# Tuning a minibinder against sigma factor SigV

An aspartate juts from a helix of SigV, an RNA polymerase sigma factor from Lachnospiraceae, with a glutamate one turn away on either side. Beside this acidic strip lies a patch of greasy side chains. Our starting minibinder, 73 residues long, lays its second helix along the strip and its third across the patch.

Target sequence: MELEILVRKAKRGDKDAFLELMLSHKEYLYRTAYLYTRNQELACDAVQECIIKSMESIDKLKKPEFFKSWITRILINCALGELRKNKKYVQEPEWDTAERAAEETLSREEKMDLYQAIDRLDYPYKVIIIQKYFFDYKLQEIAALLDMPLGTVKVYHSRAKEKLKNYLTAE

Starting binder: SDDDDDEKARREIKISIIILQEILKRKNLSKPVRYFTKKFIRRLREALETGKNLEYMAAAGKIIIKWLEDAIQ

The predicted pose of the binder on its target:
Amino acid sequence: MELEILVRKAKRGDKDAFLELMLSHKEYLYRTAYLYTRNQELACDAVQECIIKSMESIDKLKKPEFFKSWITRILINCALGELRKNKKYVQEPEWDTAERAAEETLSREEKMDLYQAIDRLDYPYKVIIIQKYFFDYKLQEIAALLDMPLGTVKVYHSRAKEKLKNYLTAE
Amino acid sequence: SDDDDDEKARREIKISIIILQEILKRKNLSKPVRYFTKKFIRRLREALETGKNLEYMAAAGKIIIKWLEDAIQ
Repeated sequence: MELEILVRKAKRGDKDAFLELMLSHKEYLYRTAYLYTRNQELACDAVQECIIKSMESIDKLKKPEFFKSWITRILINCALGELRKNKKYVQEPEWDTAERAAEETLSREEKMDLYQAIDRLDYPYKVIIIQKYFFDYKLQEIAALLDMPLGTVKVYHSRAKEKLKNYLTAE
Repeated sequence: SDDDDDEKARREIKISIIILQEILKRKNLSKPVRYFTKKFIRRLREALETGKNLEYMAAAGKIIIKWLEDAIQ
């Protein structure tokens, strides 16, 4: 089923079409939530909230081709909301990553340092870094995602990189 | 009519809770899936208790059950 056809049906209240949209994006939604929350339970909470909120508001999606950016915005807001509600439960990733990150160029400690530095970034810096470098978004796409002018996103991108550099070099 | 829609939604939510509780009885349910299922049952119970968003929560119940069935295949 083509995405735009499913989106048009879902906008008109077709629950089977909406279900298909959610199932076809299942892995993407969870992985995205997990990158923001770094916690399996908070990622699950964010995905559930995203499904509920998107079902309530899909009739407000202006064009079907914007579905992925639209659902991503809702998911990120849900994930950041879960983090705000659960700051006291910010976990060490140790027992989630007790064994190992997949082999890569970075050690386990270097990956933890990077993720901890990203976790310190506030909105919108965290969104810019995650979407740019983990999902290969262009800054124009991030500007649309955040509903910000491209020039503003360029400035924030530069600031976000500087903040990361400072966090990583400070220890 | 509105009362009838609410009562239909409540019935669907209760059925979804029963189905989700049966999913929790499965032997090979992973810890993340078990957490997800328990959390959603709590959301459904909260909807019944508050009476808010009953129709949306009834629809979400059907969707989440299918999501879970897909995840545990």

The aspartate is target D45, and the patch includes target F18, L19, M22, I51 and M55. Each step makes one or two replacements in the baseline, the best binder so far. All structures here are predicted, and the binding outcomes are computed from them, not measured.

## 1. What happens with Y to F at position 35 and A to N at position 60?

The pair is predicted to bind far worse, so the baseline stays. Binder Y35 rests against target E41, C44 and D45 and hydrogen-bonds to D45, while binder A60 only grazes target I52 and M55. The variant cannot be placed reliably, and this step cannot separate the two replacements.

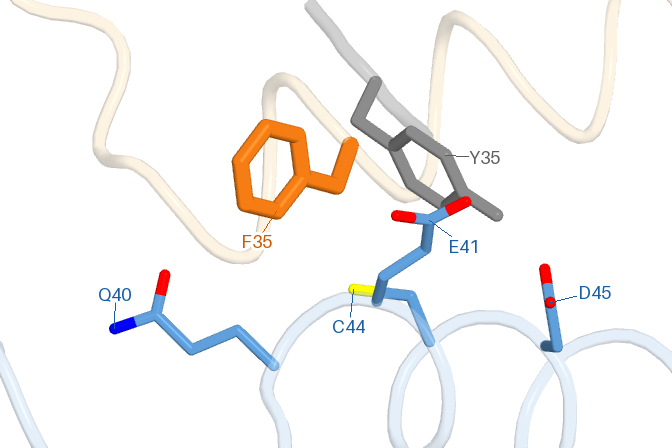
Y to F at binder position 35, with the old side chain gray, the new one orange, and target Q40, E41, C44 and D45 blue. Each close-up shows one of several predicted models, with close polar atoms joined by dashes; the discussion ignores those that don't recur across predictions.

## 2. What does K to R at position 39 do?

It is expected to help, and R39 joins the baseline. Both lysine and arginine lie against target D45 and form a salt bridge with it, so the contacts do not explain the gain. Arginine's flat, forked tip may simply fit the carboxylate better.

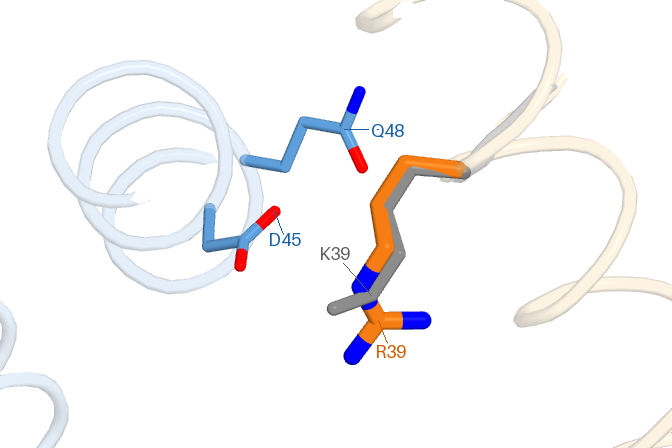
K to R at binder position 39, near target D45 and Q48.

## 3. How does Y to F at position 35 fare alone?

This replacement is predicted to destabilize the complex greatly and is dropped. Phenylalanine lacks the hydroxyl that bonds to target D45, and its ring leaves target E41, C44 and D45 for Q40. Binder R39 also loses its packing against D45, though binder I64 gains target I51. The hydroxyl probably helps seat this part of the helix.

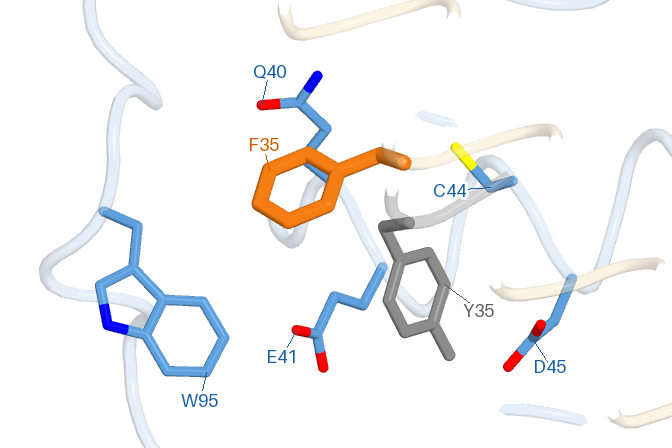
Y to F at binder position 35, with target Q40, E41, C44, D45 and W95.

## 4. What about Y to I at position 56?

The variant is predicted to bind better and becomes the baseline. Binder Y56 touches target M55 and E56, whereas I56 touches only E56 in this model. No new contact accounts for the gain, although a smaller side chain may be easier to accommodate here.

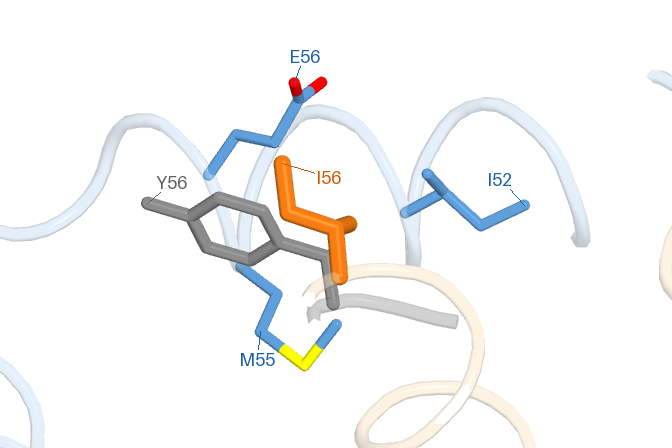
Y to I at binder position 56, beside target I52, M55 and E56.

## 5. What comes of F to M at position 36 with D to Q at position 70?

Together they are expected to hurt badly, and neither is kept. Binder F36 nestles against target Y30, C44 and Q48. Methionine retains only the C44 contact and the backbone hydrogen bond to Q48. Binder position 70 trades a contact with target L23 and a salt bridge with target K26 for a hydrogen bond to K26. Either loss could contribute.

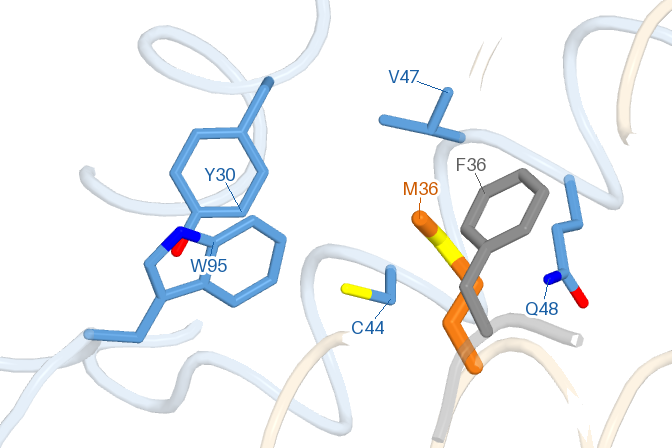
F to M at binder position 36, among target Y30, C44, V47 and Q48.

## 6. What does F to M at position 40 change?

Predicted binding is about the same, so F40 stays. Both side chains lean on target Q48, suggesting that this contact does not need an aromatic ring.

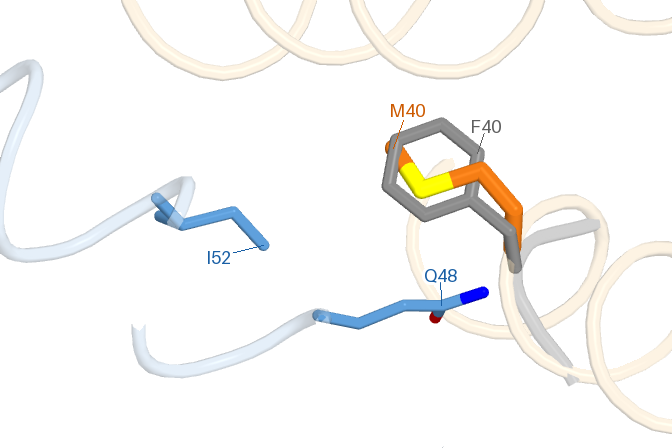
F to M at binder position 40, near target Q48 and I52.

## 7. How do I to F at position 64 and D to L at position 70 fare?

The combination is predicted to bind much worse and is set aside. In the baseline, binder I64 touches target I51, and binder D70 meets target L23 and K26. The variant has no dependable bound position. A bulky ring might crowd the interface, and leucine cannot form a salt bridge, but neither effect is isolated.

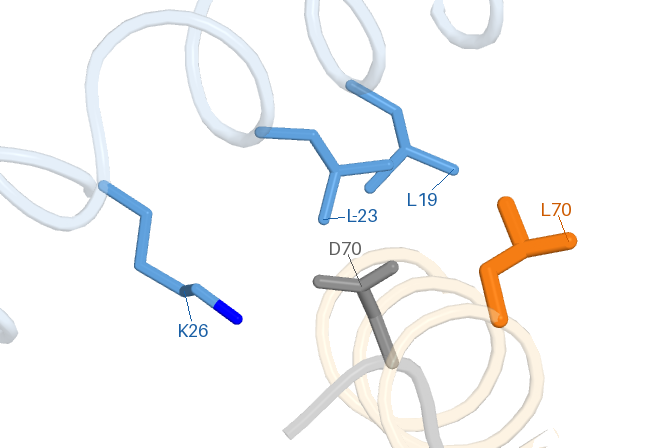
D to L at binder position 70, with target L19, L23 and K26.

## 8. What follows from F to W at position 40 and I to E at position 63?

A large destabilization is predicted, leaving the baseline unchanged. Binder F40 ordinarily contacts target Q48, and binder I63 sits on target F18 and L19. The new contacts are too uncertain to read. Placing a charge on that greasy surface is plausibly costly, though tryptophan's bulk may also matter.

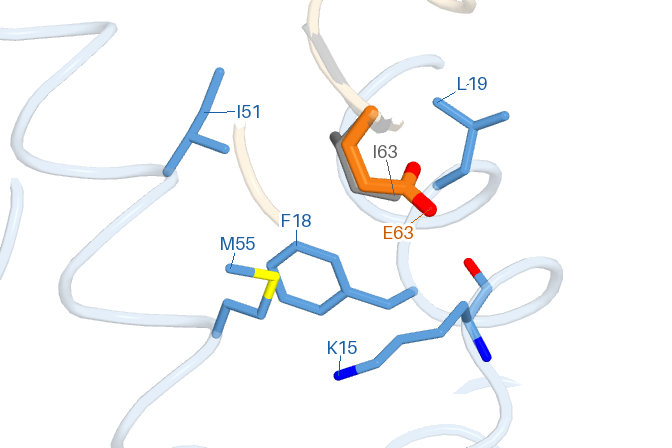
I to E at binder position 63, overlaid on the earlier design's pose, with target F18, L19, I51 and M55.

## 9. What about Y to H at position 35 and F to H at position 36?

These replacements are expected to hurt severely and are discarded. The original binder rings together cover target Y30, E41, C44, D45 and Q48, while the histidine version finds no convincing placement. Histidine is aromatic too, but may be too small and polar to cover the same surface.

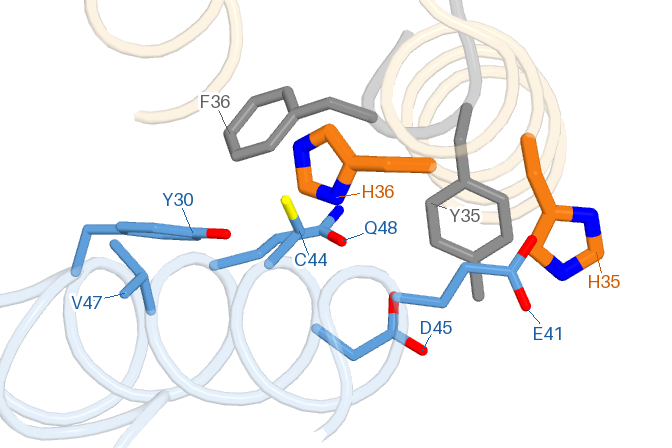
Y to H at binder position 35 and F to H at 36, facing target Y30, E41, C44, D45 and Q48.

## 10. What happens with P to V at position 32 and D to Q at position 70?

The pair is predicted to stabilize the complex, and both enter the baseline. Binder V32 keeps proline's contact with target Q40 and adds target Y30. Binder Q70 gives up the salt bridge but lies against target L23 and K26. Elsewhere, binder I63 gains target M22 and M55, and binder W67 gains target L29.

The broader packing suggests a snugger fit, though neither replacement can claim it alone. Since Q70 is tolerated here, M36 becomes the likelier culprit in step 5.

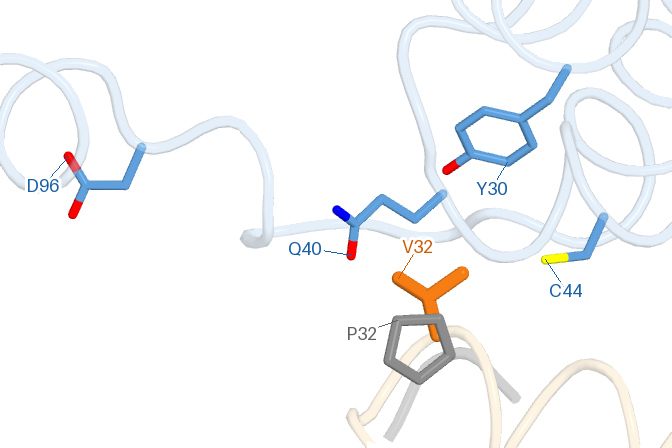
P to V at binder position 32, near target Y30, Q40 and C44.

## 11. What do I to E at position 63 and K to E at position 66 do?

Far worse binding is predicted, so both are dropped. Binder I63 now contacts target F18, L19, M22 and M55, and binder K66 lies along target L19. The variant's position is unresolved. As in step 8, a carboxylate facing the greasy patch is a likely cause, but again it arrives with another replacement.

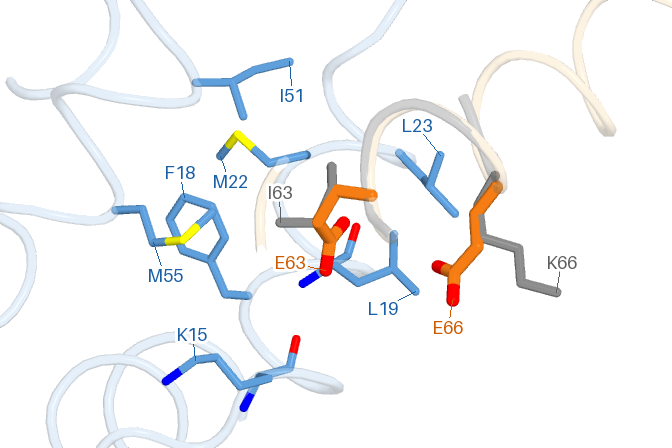
I to E at binder position 63 and K to E at 66, overlaid on the earlier design's pose, with target F18, L19, M22 and M55.

## 12. How about F to V at position 36 with I to V at position 63?

This pair is expected to hurt a great deal, and the baseline holds. Binder V36 keeps target C44 but loses both the packing and the backbone hydrogen bond with target Q48. Binder V63 keeps target L19 and M22 and gains I51, but loses F18 and M55.

Neighbors shift too. Binder V32 loses target Y30, binder Y35 loses target C44, and binder R43 loses its bond to the backbone of target D45. Binder I64 reaches target Q48, while binder R39 comes near the similarly charged target K85. Greasiness alone appears insufficient without the size and shape to match.

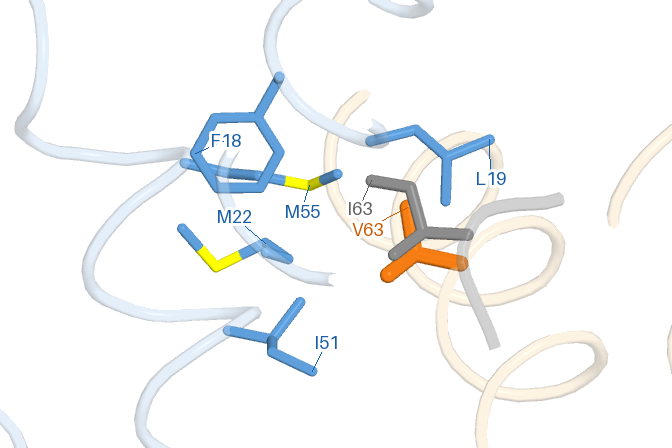
I to V at binder position 63, among target F18, L19, M22, I51 and M55.

## 13. What does F to M at position 40 do on this baseline?

It is expected to make little difference, and F40 remains. Methionine preserves the contact with target Q48. Binder F36 picks up target V47 and binder Q70 slips off target K26, with no clear net effect.

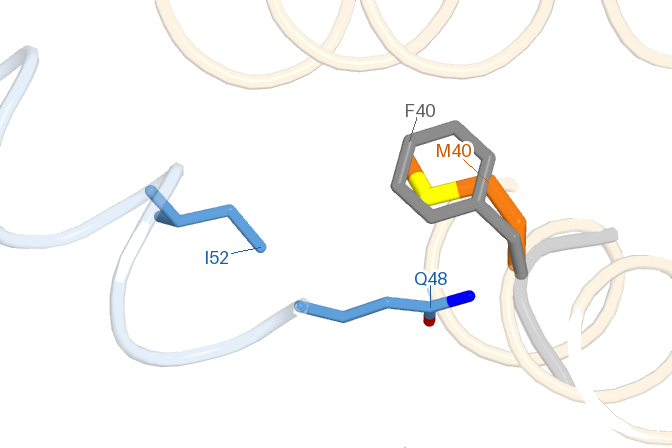
F to M at binder position 40, beside target Q48 and I52.

## 14. What comes of Y to N at position 35?

The variant is predicted to bind far worse and is not kept. Tyrosine spans target E41, C44 and D45, whereas asparagine yields no trustworthy arrangement. It can donate a hydrogen bond, but probably lacks the ring's reach and surface.

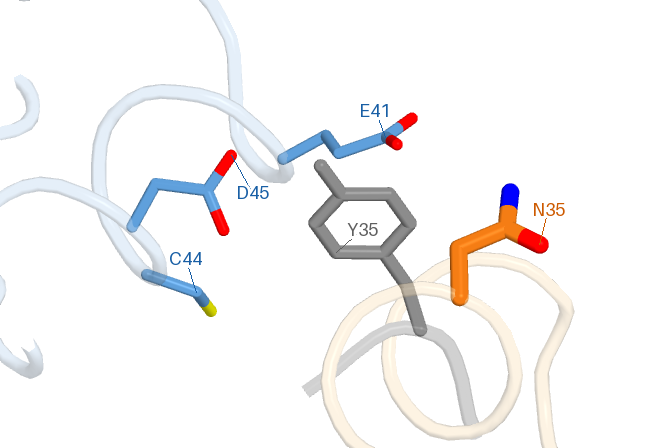
Y to N at binder position 35, with target E41, C44 and D45.

## 15. How does F to N at position 36 fare?

It is predicted to destabilize the complex sharply, so F36 stays. Phenylalanine presses against target C44 and Q48, and with asparagine the binder cannot be located with confidence. This lone replacement suggests that a small polar group cannot stand in for the ring.

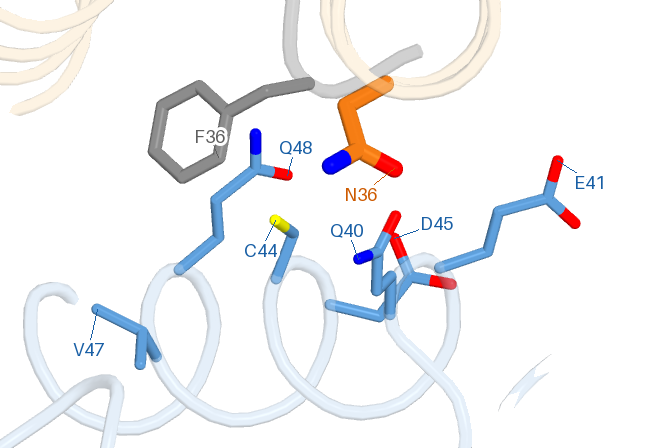
F to N at binder position 36, near target C44, D45, V47 and Q48.

## 16. What does Q to E at position 70 change?

Predicted binding holds roughly steady, and Q70 is retained. Binder E70 keeps target L23 but loses target K26, forming no salt bridge despite its charge. A negative charge here seems to offer no particular advantage.

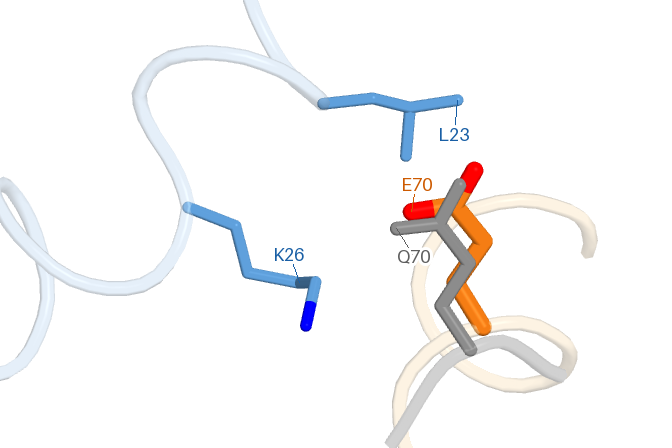
Q to E at binder position 70, beside target L23 and K26.

## What SigV wants from a binder

The best design carries P to V at position 32, K to R at position 39, Y to I at position 56 and D to Q at position 70. It is predicted to bind far better than the start.

Final binder: SDDDDDEKARREIKISIIILQEILKRKNLSKVVRYFTKRFIRRLREALETGKNLEIMAAAGKIIIKWLEQAIQ

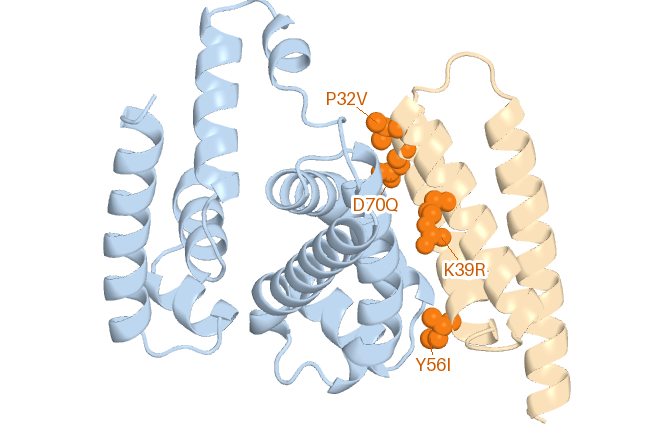
The final complex, with the target pale blue, the binder pale orange, and side chains that differ from the start as orange spheres.

Along the acidic strip, the predictions favor aromatic rings backed by positive charges. Binder position 35 wants tyrosine, with its hydroxyl on target D45, and position 36 wants phenylalanine against target C44 and Q48. Arginine is preferred to lysine at binder position 39, while the unvaried binder R43 pairs with target E49. Binder position 40 accepts phenylalanine or methionine.

Over the greasy patch, the favored design keeps binder I63 and W67, although W67 is never varied and I63 never varied alone. At the edges, the predictions prefer isoleucine to tyrosine at binder position 56 and favor V32 together with Q70, where glutamate does about as well.

The predictions argue against removing the hydroxyl at binder position 35 or the ring at 35 or 36. Less directly, they also argue against shrinking binder position 63 or giving it a negative charge.